# Fitting a minibinder to a helix of a DUF4913 protein

An aspartate stands beside a stripe of leucines on a long helix of the target, a DUF4913 domain-containing protein from Actinomycetes. A 64-residue minibinder with three helices is modelled against this surface.

Target sequence: MTEDEDITPASFRQSDTDRTRRDLQAQVNTLTDVVSSLSTRLNALDNRLEVLENTEDNDPVEDQPAPWVLYTPPAAAEDRHHRDDEQSPLWTVENFVAWHNVTYVGLPGGSSRPIPPCWRHHPGLALEIATLAYTWRRANIGATANVRDAQYWHHQWRPGFAARLTDWVHSHCLDGRHRDSGAPARTDRFSTDTDTIPTGDNEAQQHNV

Starting binder: SRTIREILARLGRPGKLAYLQAMLARARSRKIRARDGGDPQDDVDSYQELHDGFQRAIDVHLAS

Structure prediction before any mutation:
């Protein structure tokens, strides 16, 4: 009988807990590194492709971001070079939401807060986000781009939208914990898939079950 | 990039998921743009690899 129970349970448990915690932290750090690398490669590939397209087609203003757009703008179904019928105004708005949430996030508790992941479950909010996205595009992309419109969007429309978020969603939605409130969710006219609308609780619903 | 890493570090879990979903959609859109624009197959394949990488990152994020 070769049982090794001489190690104190508390010492054994604490050592295992510390090792597990270090392993989880290493996994998180690795994921962040992978995501950063993927993002950098995507930006570089986009920049190279954009240069080739601009050189080949010398129409300088169509779909081109204005000079004050310092970061690669979100992709849109309305870009001339997209012809996939699966790309819709909804897809444009989804891209804008994610881009907004990495661009216009400020200090906690301020007016520069993320759009909640469950936004599609709140029809009024979804409509406001759609108009926020398309007014951003009008101000910043292509022949309609105008720095005064971009300034107005930054100073008036985005902050006004942010101030109205609590009119549309439960406070738990802002924390990523969706709660039904207001008008019930309904399928937008661009969805052809009968799958459920994604929620901000996807990771919570899939975790721990 | 350090700037992207800093942005990711400031996002909570819902924000990271939203970022990953956007990058997945962007990679898919750019693949289609490259394919329809007649760009070299290597560029189209590179976008596909990036799409698959972001999908794997989403899967890992949801499992953690």
């Amino acid at each position: 009988m070769t049982e090794d129970e001489d190690i104190t349970p508390a010492s054994f448990r604490q050592s295992d807990t510390d090792r597990t915690r270090r392993d989880l932290q290493a996994q998180v750090n690795t994921l962040t590194d992978v995501v950063s690398s993927l993002s950098t490669r995507l930006n570089a590939l986009d920049n190279r492709l954009e240069v080739l397209e601009n050189t080949e087609d010398n129409d300088p203003v169509e779909d081109q971001p204005a000079p004050w757009v310092l970061y690669t703008p979100p992709a849109a179904a309305e870009d001339r070079h997209h012809r996939d019928d699966e790309q819709s105004p909804l897809w444009t708005v989804e891209n804008f939401v994610a881009w907004h949430n990495v661009t216009y996030v400020g200090l906690p508790g301020g007016s520069s807060r993320p759009i909640p992941p469950c936004w599609r479950h709140h029809p009024g909010l979804a409509l406001e986000i759609a108009t926020l996205a398309y007014t951003w595009r009008r101000a910043n992309i292509g022949a309609t781009a105008n720095v005064r419109d971009a300034q107005y969007w930054h100073h008036q429309w985005r902050p006004g939208f942010a101030a109205r978020l609590t009119d549309w969603v439960h406070s738990h939605c802002l924390d990523g914990r969706h709660r039904d409130s207001g008008a019930p969710a309904r399928t937008d006219r661009f969805s052809t898939d009968t799958d459920t609308i994604p929620t901000g609780d996807n990771e919570a619903q899939q975790h721990n079950v | 990039s350090r700037t992207i890493r800093e942005i990711l570090a400031r996002l909570g879990r819902p924000g990271k998921l939203a970022y990953l979903q956007a990058m997945l959609a962007r990679a898919r859109s750019r693949k289609i743009r490259a394919r329809d624009g007649g760009d070299p197959q290597d560029d189209v394949d590179s976008y596909q690899e990036l799409h698959d990488g972001f999908q794997r990152a989403i899967d890992v994020h949801l499992a953690s």

All structures and outcomes here come from prediction, not from measurement.

The aspartate is target Asp46, which pairs with binder Arg26 and Arg30 and hydrogen-bonds to binder Tyr47. The target's nonpolar stripe runs through Leu31, Val35, Leu38, Leu42, Leu45 and Leu49. Each variant is made from the best design so far and compared with it, and its changes are carried forward only if it outperforms that design.

## The first helix against target Thr32

The Leu8Tyr variant outperforms the starting binder in silico and becomes the best design so far. Binder Leu8, in the first helix, rests on target Thr32 and Val35, and tyrosine keeps the same partners. The binder shifts, and its Ile4 loses touch with target Ser36. The broader ring may cover this partly polar patch better, although the contacts alone do not explain the gain.

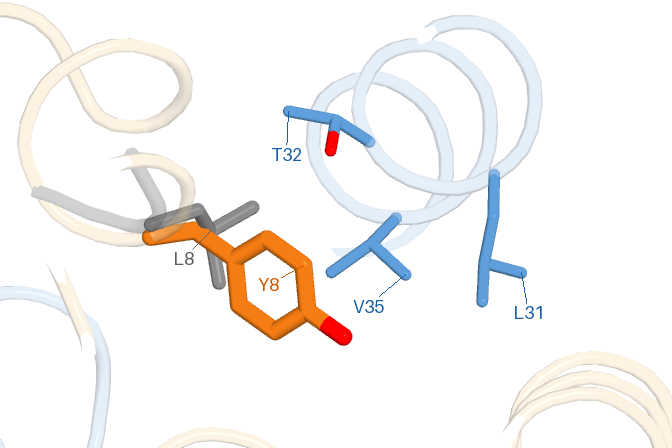
Leu8Tyr near target Leu31, Thr32 and Val35, with the old side chain in gray, the new one in orange and target residues in blue. Throughout, dashed lines are the polar contacts of just the one model drawn; the discussion ignores those that don't recur across predictions.

With Ala9Ser, predicted binding is essentially unchanged, so alanine stays. The pose shifts, but either side chain at this first-helix position only grazes target Thr32. The added hydroxyl appears to find no useful partner.

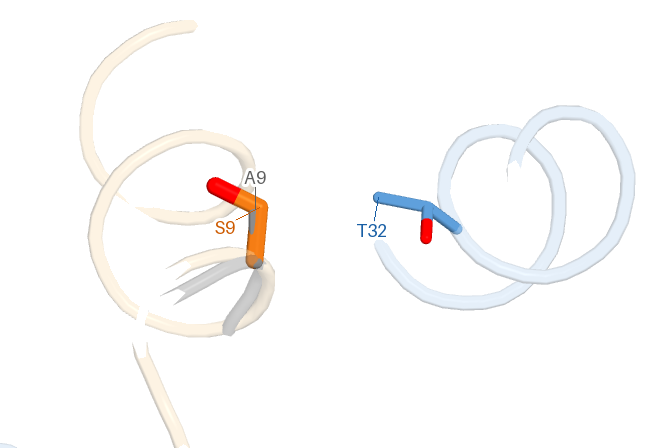
Ala9Ser beside target Thr32.

## The middle of the site and its surroundings

Arg28Glu + Phe54Gln sharply reduces predicted binding and is set aside. Beforehand, Arg28 in the binder's second helix forms a salt bridge with target Glu86, and Phe54 in its third helix lies against target Leu38. The variant cannot be placed reliably on the target, so its contacts are unknown. An acid facing another acid could be costly, as could a polar amide against leucine, but the two effects cannot be separated.

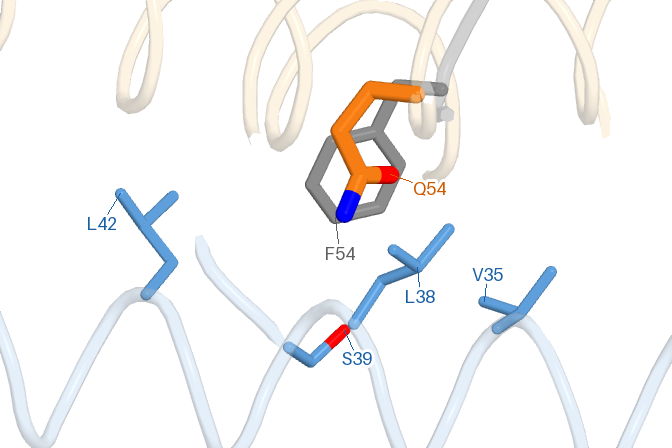
Phe54Gln laid onto the earlier design's pose, with target Val35, Leu38, Ser39 and Leu42.

With Arg30Tyr + Phe54Leu, the modelled interface deteriorates severely, and neither change is kept. No dependable pose emerges. Tyrosine lacks the charge with which Arg30, in the binder's second helix, pairs with target Asp46, while leucine offers target Leu38 less surface than phenylalanine does. Either loss could be responsible.

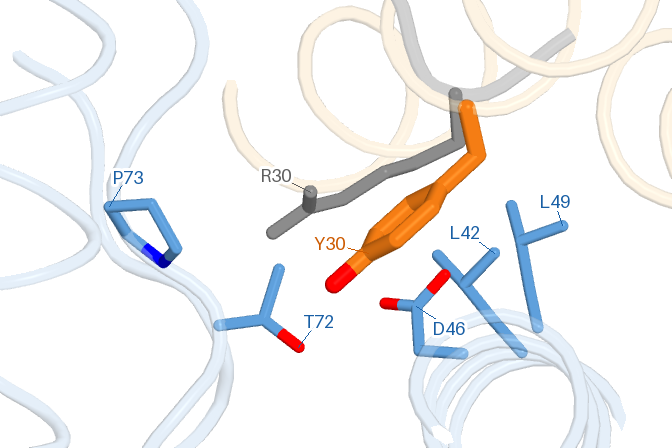
Arg30Tyr laid onto the earlier design's pose, near target Leu42, Asp46 and Leu49.

Arg10Lys + Gly12Ile underperforms by a wide margin in silico and is dropped. Neither Arg10 in the binder's first helix nor Gly12 in the following loop holds a steady contact with the target, yet the variant's placement becomes uncertain. Lost contacts cannot explain this. One possibility is that the loop needs a backbone conformation that is easy for glycine and difficult for branched isoleucine.

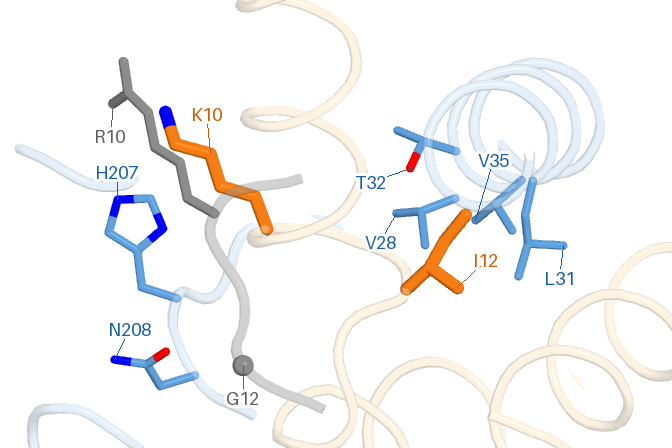
Arg10Lys + Gly12Ile laid onto the earlier design's pose, with target Val28, Leu31, Thr32 and Val35.

Met23Tyr + Ala25Leu leaves predicted binding about the same and is not carried forward. Both positions lie in the binder's second helix. Met23 touches target Ser39 and Leu42, and in a shifted pose tyrosine keeps these and also reaches target Val102. Binder position 25 has no lasting contact before or after. Together, the larger side chains bring no evident benefit.

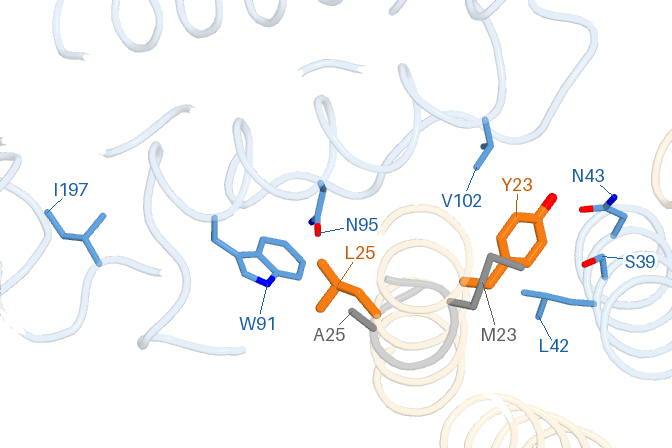
Met23Tyr + Ala25Leu with target Ser39, Leu42, Asn43 and Val102.

## The charged flank and the ends of the target helix

Predicted binding is improved by Arg10Ser + Ser46Glu, and both changes are kept. Binder Ser46, in the third helix, touches target Leu45. As the pose adjusts, glutamate preserves that contact and adds salt bridges to target Arg41 and Arg48, which lie two turns apart along the edge of the stripe. Binder position 10 still has no steady partner, so the new charge pairing is the likelier cause, though it is not tested alone.

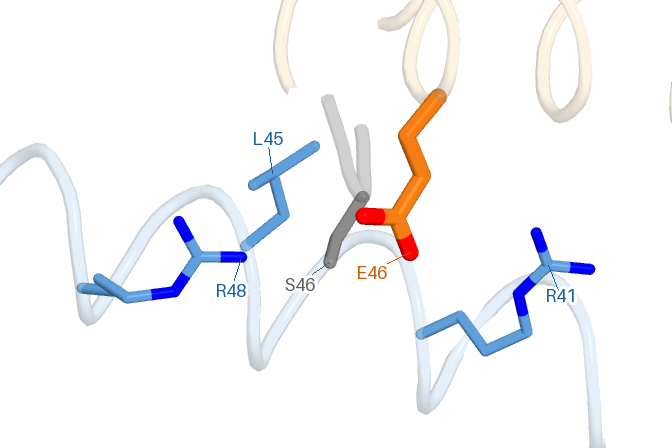
Ser46Glu with target Arg41, Leu45 and Arg48.

The modelled interface improves with Ala18Arg + Ser64Leu, which becomes the best design so far. Ser64, at the binder's C terminus, merely brushes target Gln27, whereas leucine settles against Gln27 and Val28. Position 18 in the binder's second helix makes no steady contact in either form. The pose shifts, and binder Tyr19 gives up a contact with target Val102. Extra nonpolar packing at this end of the site plausibly explains the gain, but a contribution from the arginine cannot be excluded.

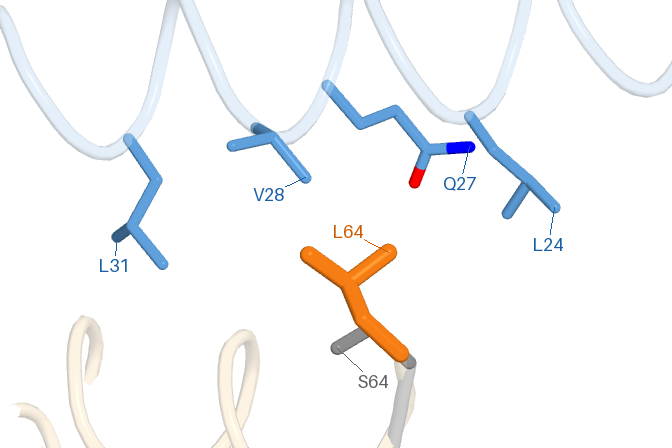
Ser64Leu with target Leu24, Gln27, Val28 and Leu31.

Asp39Phe + Phe54Leu performs on a par with the best design so far in silico and is not adopted. Binder Asp39, in the loop before the third helix, touches target Leu49 and sits close to the like charge of target Glu53. In a shifted pose, phenylalanine removes that charge and lies across target Leu49, Leu52 and Glu53. Binder Leu54 still meets target Leu38. Its tolerance here points toward Arg30Tyr as the main problem in the earlier pair, although a gain at position 39 could be masking a loss at 54.

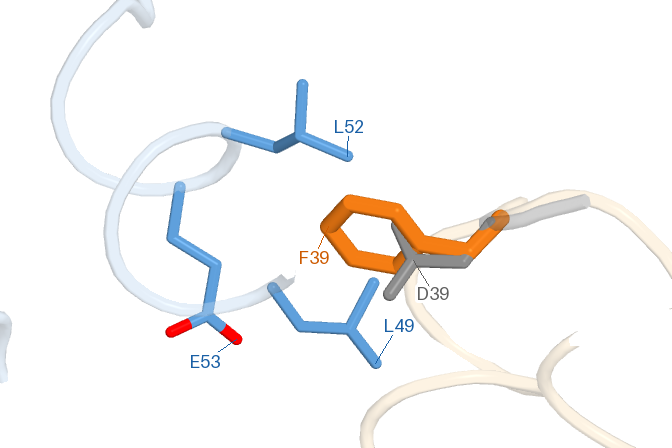
Asp39Phe with target Leu49, Leu52 and Glu53.

Asp39Arg + Asp43Ile improves predicted binding, and the pair is carried forward. Binder Arg39 lies along target Leu49 and Glu53 and forms a salt bridge with Glu56, bringing a positive charge to an acidic patch. In the binder's third helix, Asp43 touches target Leu45 and Leu49 and pairs with Arg48. Isoleucine instead packs against target Leu45, Arg48 and Leu52.

The binder also moves: its Arg33 and Ala34 reach target Leu49, its Asp42 takes over the salt bridge to target Arg48, and its Met23 leaves target Ser39 and Leu42. Better matching of both charge and nonpolar surface is a reasonable explanation, with the credit belonging to the pair.

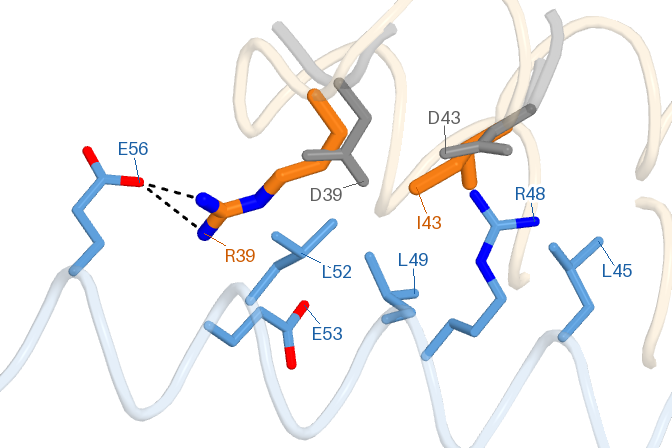
Asp39Arg + Asp43Ile with target Leu45, Arg48, Leu49, Leu52, Glu53 and Glu56.

## Along the leucine stripe

Predicted binding is greatly reduced by Tyr47Met + Ala57Trp, so these third-helix changes are discarded. Binder Tyr47 spans target Leu42, Leu45 and Leu49, and hydrogen-bonds to the Asp46 side chain and the backbone of Leu45 and Asp46. Methionine retains only the packing against Leu45. Binder Ala57 scarcely reaches target Leu31 and Val35, while tryptophan presses on Leu31 and Val34.

Elsewhere, binder Ile4 regains target Ser36, but binder Val60 and Leu64 lose target Leu31 and Val28, respectively. Removing the tyrosine's ring and hydroxyl probably matters, and the bulky tryptophan may also displace the binder's tail.

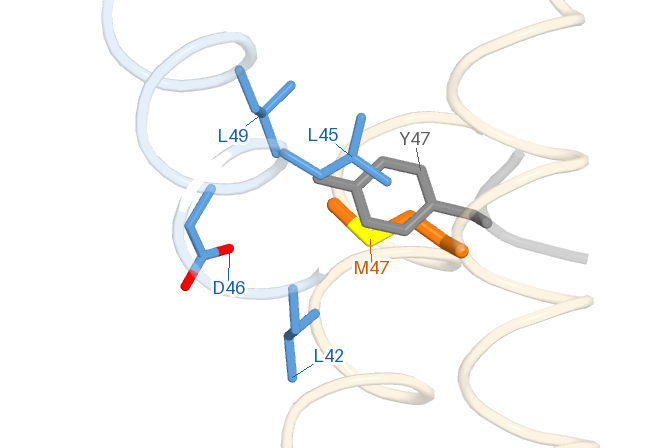
Tyr47Met with target Leu42, Leu45, Asp46 and Leu49.

The Tyr19Trp + Leu50Trp variant underperforms heavily in silico and is not kept. Tyr19, in the binder's second helix, rests on target Val35 and hydrogen-bonds to Ser39. Leu50, in its third helix, fits among target Leu38, Arg41 and Leu42. With both replaced, the prediction gives no trustworthy arrangement. Tryptophan's double ring may fit poorly at either position, or the tyrosine hydroxyl may be missed.

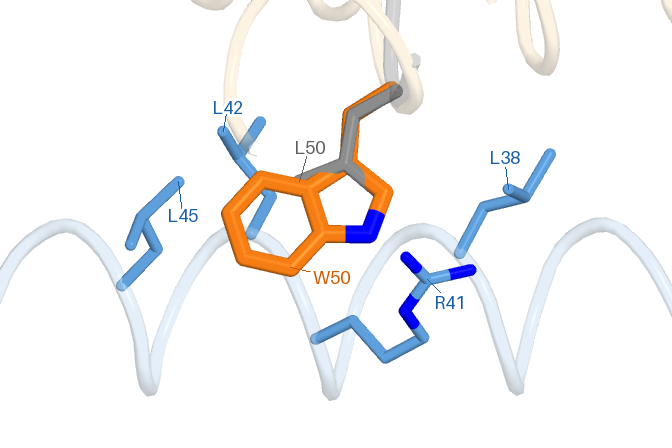
Leu50Trp laid onto the earlier design's pose, with target Leu38, Arg41, Leu42 and Leu45.

With Arg39Trp + Ile43Asp, the modelled interface deteriorates, so the binder retains Arg39 and Ile43. Tryptophan still touches target Leu49 and Glu53 but cannot form the salt bridge to Glu56. Aspartate pairs again with target Arg48 and touches Leu45 and Leu49, leaving Leu52 behind. Binder Met23 recovers its former contacts, while those gained by binder Arg33, Ala34 and Asp42 disappear. This reversal supports the value of the arginine and isoleucine together, without showing which matters more.

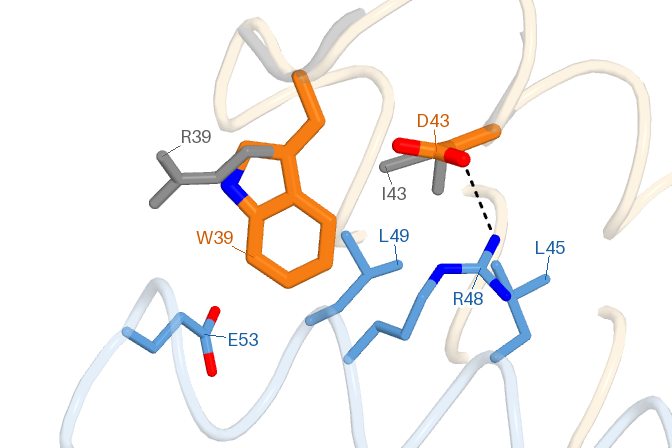
Arg39Trp + Ile43Asp with target Leu45, Arg48, Leu49 and Glu53.

Ile43Leu + Leu50Tyr makes little difference to predicted binding and is left behind. Binder Leu43 touches only target Leu45, losing Arg48 and Leu52. Binder Tyr50 keeps target Arg41 and Leu42 and exchanges Leu38 for Leu45. Binder Glu46 loses its bridge to target Arg41, while binder Met23 and Ala27 pick up target Ser39 and Leu42, respectively. Gains and losses may cancel, and position 50 can evidently accommodate a single aromatic ring in this setting.

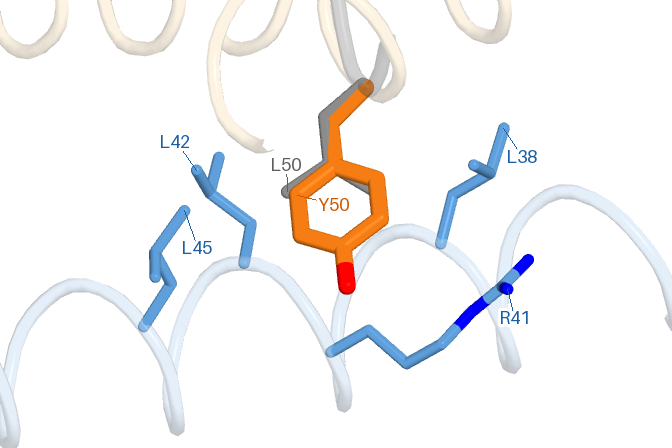
Leu50Tyr with target Leu38, Arg41, Leu42 and Leu45.

## Around target Val35 and Arg48

The modelled interface is about as good with Leu20Ile + Asp42Glu, and the best design so far stands. Either isomer at position 20, in the binder's second helix, sits against target Val35. In the third helix, binder Asp42 forms a salt bridge with target Arg48, which the longer glutamate only skims. Binder Arg33 also loses target Leu49. These losses appear to cost little.

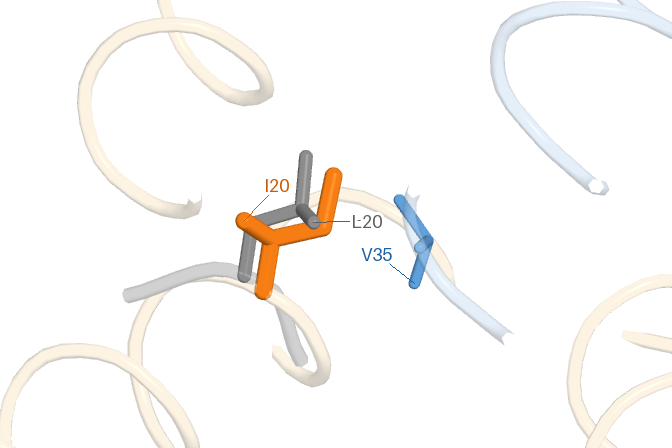
Leu20Ile beside target Val35.

Pro14Ala + Asp42Glu leaves predicted binding effectively unchanged, and neither change is retained. Position 14, at the start of the binder's second helix, has no steady target partner as proline or alanine. Binder Glu42 again fails to keep the bridge to target Arg48, and binder Ile43 loses its contact with that arginine too. The bridge seems dispensable, perhaps because binder Glu46 also pairs with Arg48.

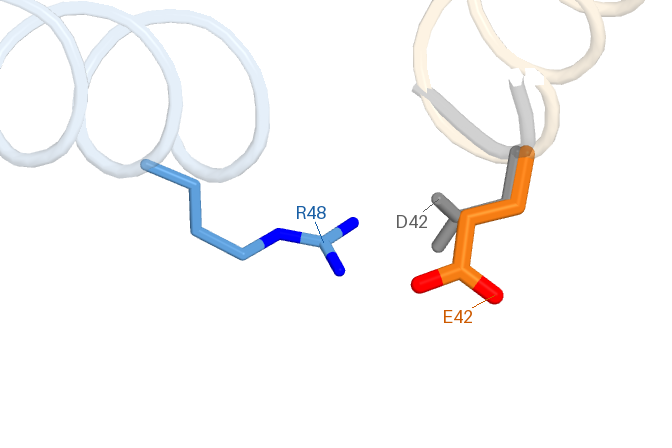
Asp42Glu beside target Arg48.

## The whole interface

The best design overall carries Leu8Tyr + Arg10Ser + Ala18Arg + Asp39Arg + Asp43Ile + Ser46Glu + Ser64Leu. It far outperforms the starting binder in silico, and its interface is predicted with confidence.

Final binder: SRTIREIYASLGRPGKLRYLQAMLARARSRKIRARDGGRPQDIVDEYQELHDGFQRAIDVHLAL

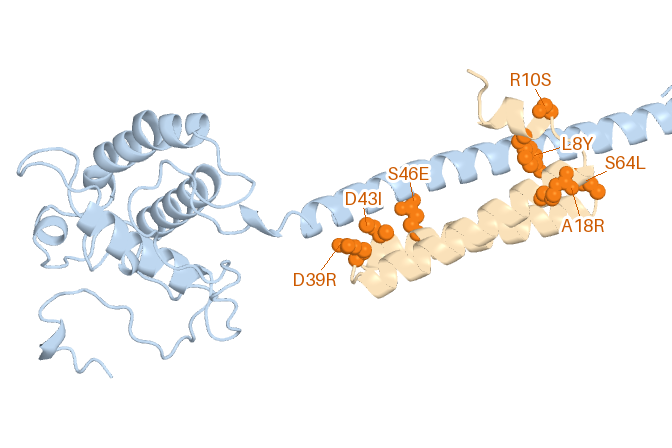
The final complex, with the target in pale blue, the binder in pale orange and side chains that differ from the start as orange spheres.

The predictions favor a binder that covers the length of the target's nonpolar stripe. Binder Tyr8, Tyr19 and Leu20 gather around target Val35, while binder Ile43, Tyr47, Leu50 and Phe54 cover the leucines from target Leu38 to Leu52. Binder Val60 and Leu64 extend the packing from target Leu31 toward Leu24. Tyrosines at binder positions 19 and 47 supply hydrogen bonds as well as surface.

Along the edges, the predictions favor complementary charges. Binder Arg5 faces target Asp33, binder Arg26 and Arg30 face target Asp46, and binder Arg33 and Arg39 face target Glu53 and Glu56. On the basic flank, binder Glu46 pairs with target Arg41 and Arg48, with binder Glu49 also meeting Arg41.

Changes to avoid in the binder, with the caution that each is seen only in a pair, include removing Arg30 or Tyr47, making position 54 polar, reversing the charge at 28, replacing loop Gly12 with a branched residue, and placing tryptophan at 19, 39, 50 or 57. In these models, added bulk alone is an unreliable route to improvement, and the better designs match each side chain to the charge and shape of the patch it faces.